Changing a nanobody's interface with the response regulator NasT

The starting design was a nanobody seated against a largely helical surface of NasT, a response regulator from Butyrivibrio. All structures and binding effects here were computed, and only experiments could confirm them.

Target sequence: MANVVVAFAKDTDSGNFKNILVRRGFNVAAVCNSGAQALTAMENLGNGVIVCGYRLGDMICEELAADLPSYFQMLLIASPSKLEEVDLPENVISLQTPLQTDVLVSTLNMMLEGVSRKRRKSRENNKRERTEKEKETIRKAKELLMERHKMTEPEAHHYLQKCSMDSGTGIVEAAEMIISLNSV

Starting nanobody: QVQLVESGGGLVQAGGSLRLSCAASGFFPFILTAWWYRQAPGKEREWVAAIRWLVGSTWYADSVKGRFTISRDNAKNTVYLQMNSLKPEDTAVYYCNVRVLDLGLERESYWGQGTQVTVSA

Structure prediction before any mutation:
């Protein structure tokens, strides 16, 4: 089941949205008051949607949207006047206040299905057998990490896996970046 | 030692263009995102633009959309800000910031020292 994160600057707003969404059967995996809290909560979730207001305690929604983990989208809840002021990026869908619960639920369901499909397609692509060149790229990246930072091979592999996950790319692409960052 | 060095600032007439660069030096952890912020005299630092390093997706503050373009060159470990149609209100110190996955698996950020951009009427 895909995850919902709720993030609003005011505890009462976060609590109200949590209650509405839990009552409607959503998996609310975290309730946050800041962008930093939300990012931390999302790092360990596979895919989902963050439901949030425009301004959090530490950042605005555009900043948070730029830093969202892969396979998360944002559902922004804001007043019509605020929405007139902003041009939202592609990973953000907005709903204006006053909000109808049925519109919230239908929109969130659509978004959750979309991120789940995207994650499944990416997993299927990553299961393909690697070429010899791709294996060599991964090995070279691990050797750089081991030689320059005293990592064991399992630690280097784990770092590459986390880089791949956090960037939303395959492990070969993450390995290529490590090589590029450390070859100059 | 990880360092970020901005360059490309200066004095320009309204309507003009500048290209800022921010180059990473030393061993650099895996870069997740790169950012530009600015701070005008007497004002708080504000966000300008962001890019996801590998994927290339970009985000912009409304005040600069259509005029500024963030980009990066993976081979040079450099992030850029192309600033077109500059206005006096764009006058500020511009800072780059990169957010990384450090070797201990924590997210960290590094800041540059800033480069001055002055736009005359």
């Amino acid at each position: 089941m895909a995850n919902v994160v709720v993030a609003f600057a005011k505890d009462t707003d976060s609590g109200n949205f949590k209650n509405i969404l839990v009552r409607r059967g959503f998996n609310v995996a975290a309730v946050c008051n800041s962008g930093a809290q939300a990012l931390t909560a999302m790092e360990n979730l596979g895919n989902g949607v963050i439901v949030c207001g425009y301004r959090l305690g530490d950042m605005i929604c555009e900043e948070l949207a730029a830093d969202l983990p892969s396979y998360f989208q944002m559902l922004l809840i804001a007043s019509p006047s605020k929405l007139e002021e902003v041009d939202l990026p592609e990973n953000v869908i907005s709903l204006q206040t006053p909000l109808q619960t049925d519109v919230l639920v239908s929109t969130l369901n659509m978004m959750l299905e979309g991120v789940s499909r995207k994650r499944r397609k990416s997993r299927e692509n990553n299961k393909r057998e690697r070429t010899e060149k791709e294996k060599e790229t991964i090995r070279k990246a691990k050797e750089l990490l081991m030689e320059r930072h005293k990592m064991t091979e399992p630690e280097a592999h784990h770092y590459l896996q986390k880089c791949s996950m956090d960037s939303g790319t395959g492990i070969v692409e993450a390995a290529e970046m490590i090589i590029s960052l450390n070859s100059v | 030692q990880v360092q970020l060095v901005e360059s490309g600032g200066g004095l320009v007439q309204a309507g003009g263009s500048l290209r800022l660069s921010c180059a990473a030096s030393g061993f650099f952890p895996f870069i997740l995102t790169a950012w530009w912020y600015r701070q005008a005299p007497g004002k708080e630092r504000e966000w300008v633009a962001a890019i996801r390093w590998l994927v290339g997706s970009t985000w912009y503050a409304d005040s600069v959309k259509g005029r500024f373009t963030i980009s990066r060159d993976n081979a040079k470990n450099t992030v850029y800000l192309q600033m077109n149609s500059l206005k006096p209100e764009d006058t500020a110190v511009y800072y780059c910031n990169v957010r990384v996955l450090d070797l201990g698996l924590e997210r960290e950020s590094y800041w540059g020292q800033g480069t001055q951009v002055t736009v005359s009427a």

Numbering runs sequentially along each chain and follows no antibody scheme. The binder's CDR1 residues F30 and I31 covered a mostly hydrophobic target patch including Y159, C163, M177 and L181, with CDR3 leucines alongside. Binder Y37, R99 and R107 met the target's acidic E63, D67 and E43, respectively. Each variant was compared with the reference, meaning the best design so far.

Versus the starting design, the L32->R/V55->R variant was predicted to be the stronger binder, and it became the reference. In CDR1, L32 had rested against target D166 and S167, whereas arginine formed salt bridges with target D67 and D166 and a hydrogen bond to the D67 backbone. In CDR2, R55 replaced a marginal contact with a hydrogen bond to the target's G168 backbone. Positive charge plausibly suited the acidic surroundings of position 32, though either change could have helped.

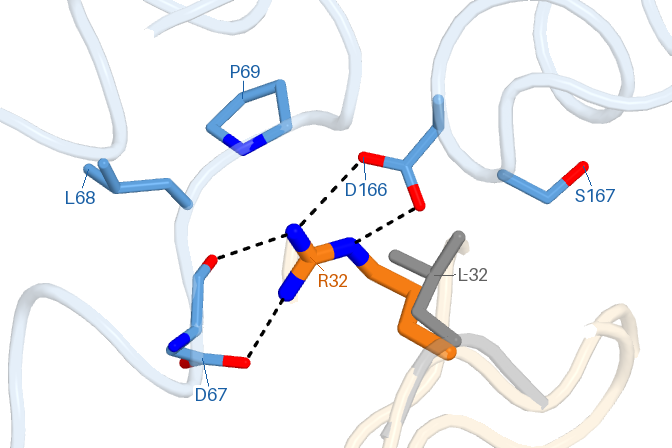
L32->R beside target D67 and D166, with the old side chain gray, the new one orange and target residues blue. In every panel, a dashed line is a polar contact in that particular model; the text counts only contacts that most of the models share.

The F28->Y/T33->N variant's affinity was estimated to be far lower than the reference's. In CDR1, tyrosine loosened position 28's packing against target L181, while asparagine kept threonine's hydrogen bond to target D67. Binder R32 and R107 each lost a hydrogen bond, suggesting a partly indirect cost.

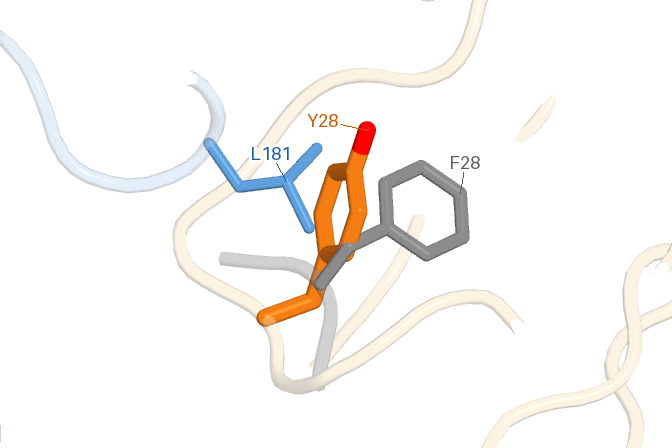
F28->Y beside target L181.

Carrying F28->Y/R32->S, the binder formed a far weaker predicted interaction. It could not be placed reliably, so its new contacts were unknown. Serine, short and uncharged, presumably could not replace arginine between target D67 and D166, although the tyrosine may also have contributed.

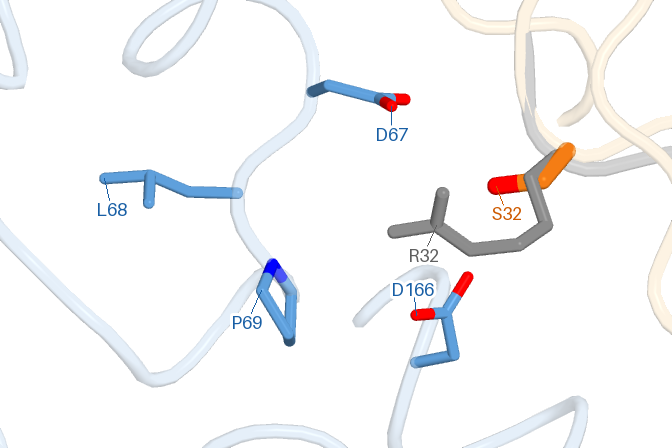
R32->S near target D67 and D166, with the variant laid onto the earlier design's pose.

With F28->P/F30->V, the binder was expected to bind much less avidly. Proline gave up the contact with target L181. Valine lost F30's backbone hydrogen bond to target Y159 and its packing against target S167, A174 and M177, perhaps being too small to span the patch.

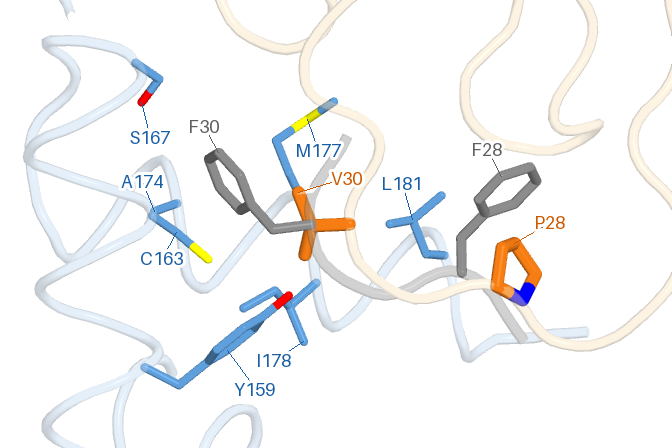
F30->V and F28->P among target Y159, C163, M177 and L181.

For F30->I/L103->Y, the affinity prediction was a steep decline. Isoleucine kept most of F30's contacts, losing target S167, and the CDR3 tyrosine added target L145. Binder F28 and I31 both slipped off target L181, however, so the new shapes may have fitted poorly with their neighbours.

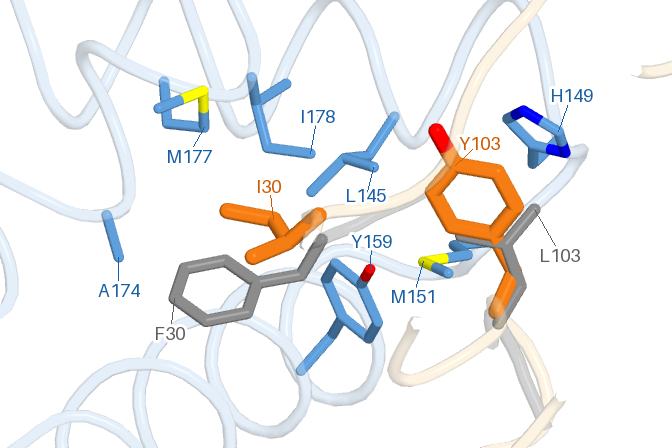
F30->I and L103->Y among target L145, H149, Y159 and M177.

Versus the reference, R32->G/T33->Q was modelled as much the weaker binder, and no dependable placement emerged. Both original CDR1 residues had bonded to target D67. Glycine removed a complementary charge and may have loosened the loop, but its effect could not be separated from glutamine's.

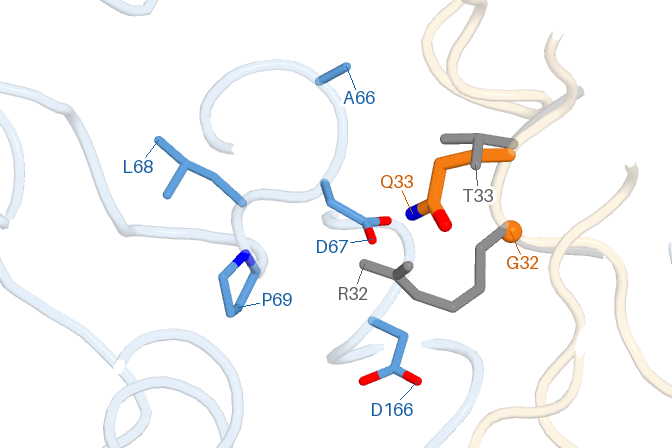
R32->G and T33->Q near target A66, D67 and D166.

The P29->F/L103->P/L105->G variant's affinity was estimated to be higher, making it the new reference. In CDR3, proline kept only target H149 among leucine's partners, while G105 traded packing for a backbone hydrogen bond to target K162. Binder F29 only grazed the surface, but neighbouring F28 moved from target L181 to R148, H149 and N182. The gain may therefore have come from how the loops settled.

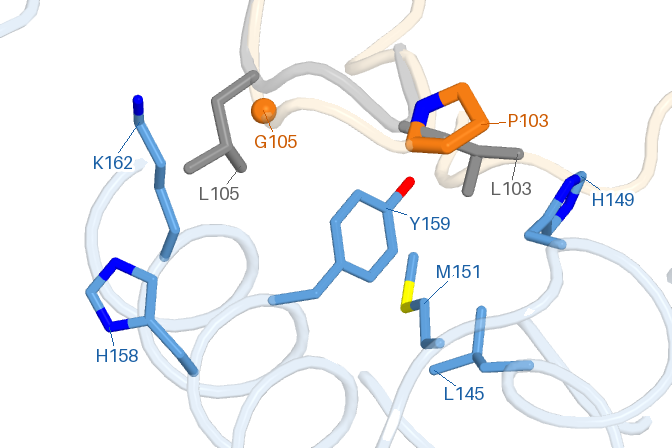
L103->P and L105->G near target H149, M151, Y159 and K162.

Carrying F30->L/R32->K, the binder formed a weaker computed interaction than this reference. Leucine kept the backbone hydrogen bond but stopped packing against target Y159, S167 and A174. Lysine preserved arginine's salt bridges and added one to target E43, which made the missing ring the likelier, though unproven, cause.

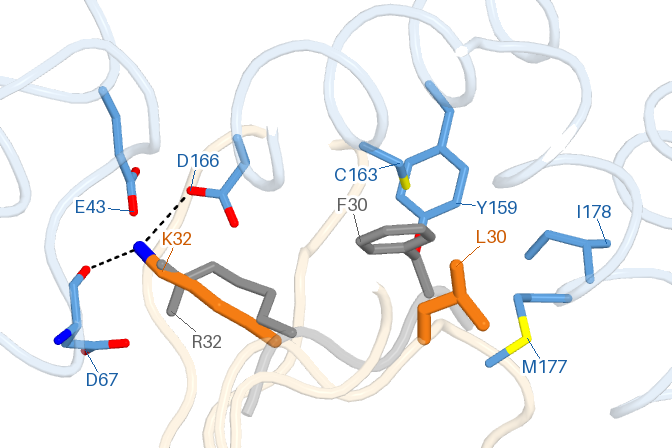
F30->L and R32->K among target E43, D67, Y159, D166 and M177.

With I31->L/D102->L, the binder was expected to bind more avidly, and both changes entered the reference. Binder L31 covered target M177 and L181 as isoleucine had, and CDR3 position 102 still only brushed target Y159. Nearby, packing against that tyrosine passed from binder F30 to F29. These contacts did not clearly explain the gain.

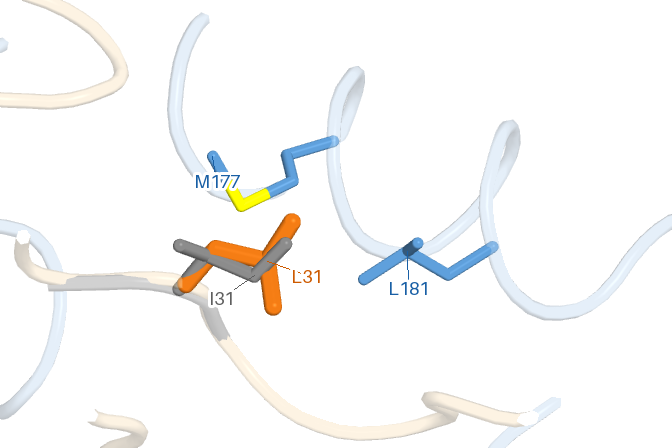
I31->L beside target M177 and L181.

For R32->K/R107->Y, the affinity prediction was a decline. Lysine exchanged the salt bridge to target D166 for one to E43. In CDR3, tyrosine hydrogen-bonded to target D166 but gave up R107's contacts with target L39 and T40 and its salt bridge to E43. Arginine's broad, charged tip may have linked these polar sites better.

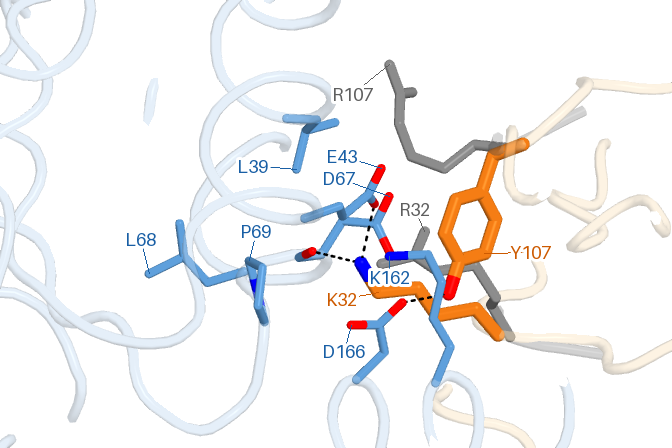
R32->K and R107->Y among target L39, E43, D67 and D166.

Versus the reference, F29->L/L102->G/E106->D was predicted to be the weaker binder. Binder L29 retained packing against target H149 and Y159, and both CDR3 positions stayed peripheral. Their own contacts offered no explanation, although added flexibility from glycine might account for binder L101 and P103 leaving target K162 and M151, respectively.

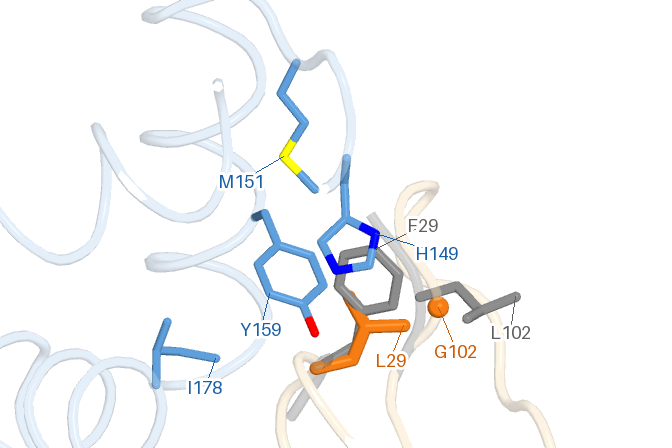
F29->L and L102->G near target H149, M151 and Y159.

The W53->F/R107->L variant's affinity was estimated to be far lower. Either aromatic residue at CDR2 position 53 merely skimmed target M177. Leucine at 107 still lay against target E43 but made neither the salt bridge nor the hydrogen bond to target T40, again suggesting that this site favored arginine.

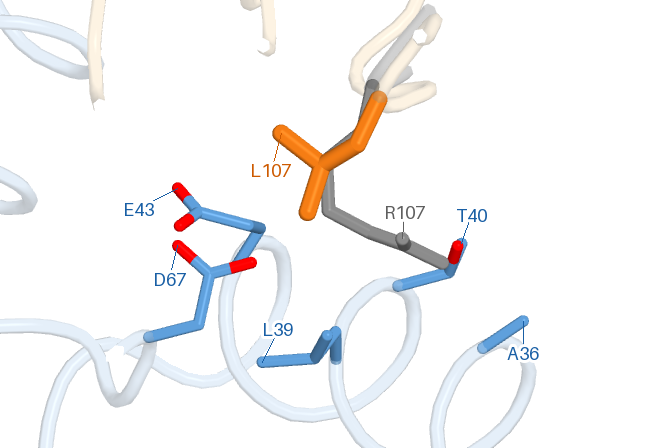
R107->L near target L39, T40 and E43.

Carrying R99->H/P103->L, the binder formed a much weaker modelled interaction. In CDR3, histidine, which is usually neutral, reduced the salt bridge with target D67 to a hydrogen bond. Restoring L103 added packing against target H149, but CDR1 lost contacts with target Y159, L181 and N182. Both lost charge and altered loop shape may have mattered.

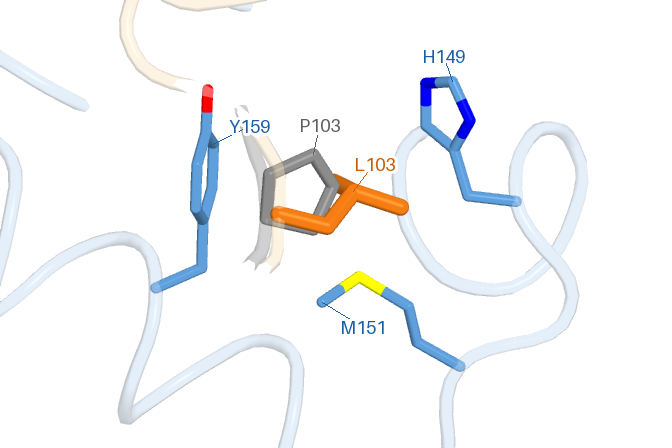
P103->L beside target H149, M151 and Y159.

With F28->Y/L31->Y/A50->K, the binder was expected to bind far less avidly. Both CDR1 tyrosines kept their predecessors' partners, and the CDR2 lysine scarcely reached target V86. Yet the binder shifted, its R32 leaving target D67 for D87 and its W35 losing target E63. Added bulk may have disturbed the seating.

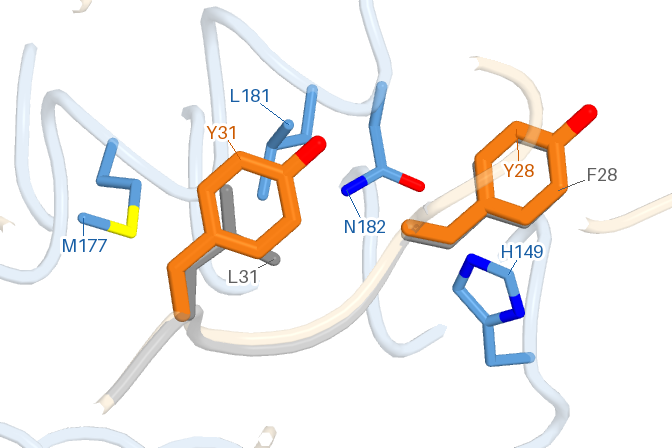
F28->Y and L31->Y near target H149, M177, L181 and N182, with the old binder laid onto the new pose.

For F30->I/W59->M, the affinity prediction was a large drop. Isoleucine lost target S167 but gained packing against Y159 and I178, while the CDR2 methionine kept target A66 and P89 and added A65. Binder G104 lost its backbone hydrogen bond to target K162. The contacts explained the size of the drop poorly, though flat rings may simply have fitted better.

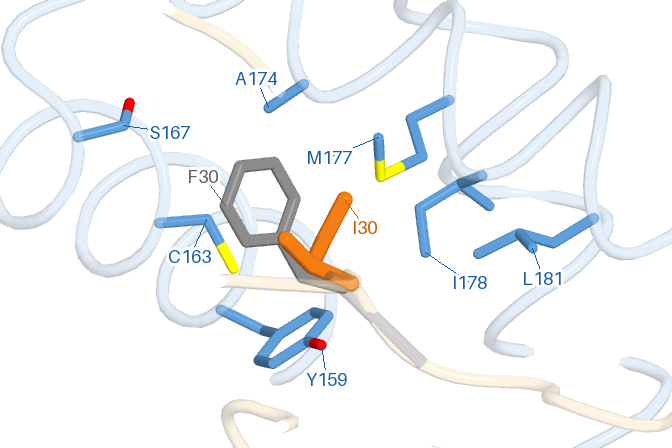
F30->I among target Y159, C163, S167, M177 and I178.

Versus the reference, L31->T/G104->R was predicted to be much the weaker binder. The smaller, polar threonine kept target M177 but lost L181. In CDR3, arginine found no stable partner and forfeited glycine's backbone hydrogen bond to target K162, possibly because that bond needed a conformation that glycine adopts more easily.

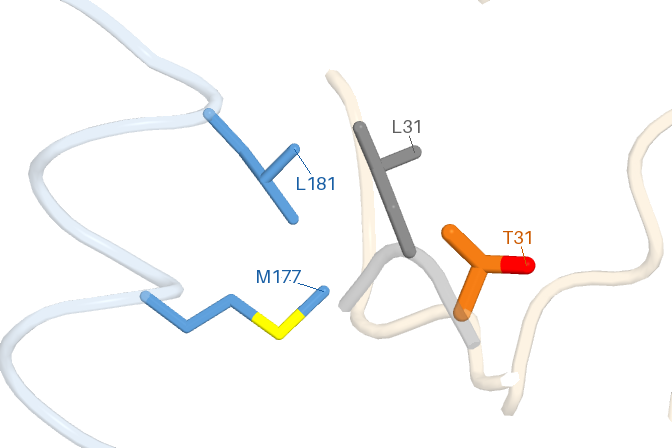
L31->T beside target M177 and L181.

The best design overall thus carried P29->F/I31->L/L32->R/V55->R/D102->L/L103->P/L105->G. Its interface was modelled with confidence, and it was predicted to bind far better than the start.

Final nanobody: QVQLVESGGGLVQAGGSLRLSCAASGFFFFLRTAWWYRQAPGKEREWVAAIRWLRGSTWYADSVKGRFTISRDNAKNTVYLQMNSLKPEDTAVYYCNVRVLLPGGERESYWGQGTQVTVSA

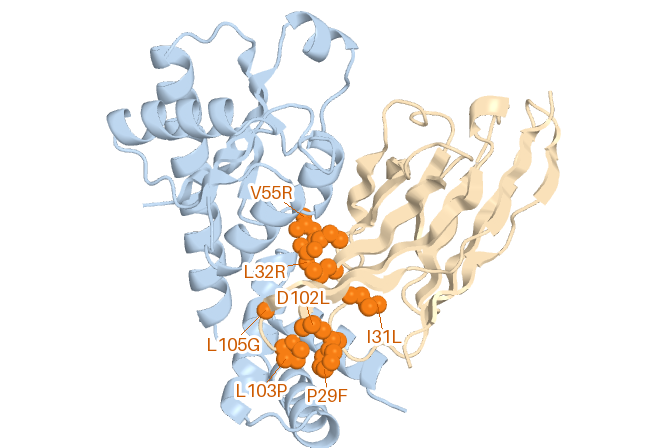
The whole final complex, with the target pale blue, the binder pale orange and side chains that differ from the start as orange spheres.

Because changes always came in groups, preferences at single positions remained inferences. Facing the target's acidic E43, D67 and D166, the predictions favored arginines at binder positions 32, 99 and 107, with another at 55 reaching the target backbone. Over the target's Y159, C163, M177 and L181 patch, they favored phenylalanine at binder position 30 and leucine at 31, with F28 and F29 alongside. In CDR3 they favored L102, P103 and glycines at 104 and 105, a stretch whose backbone bonded to target K162. Binder W35, Y37, W47 and R52 held the region around target E63 and A66 but were never varied.

The predictions disfavored designs that replaced those arginines at 32, 99 or 107, put aliphatic side chains in place of binder F30 or W59, altered F28, or introduced threonine or tyrosine at 31, even when new contacts appeared.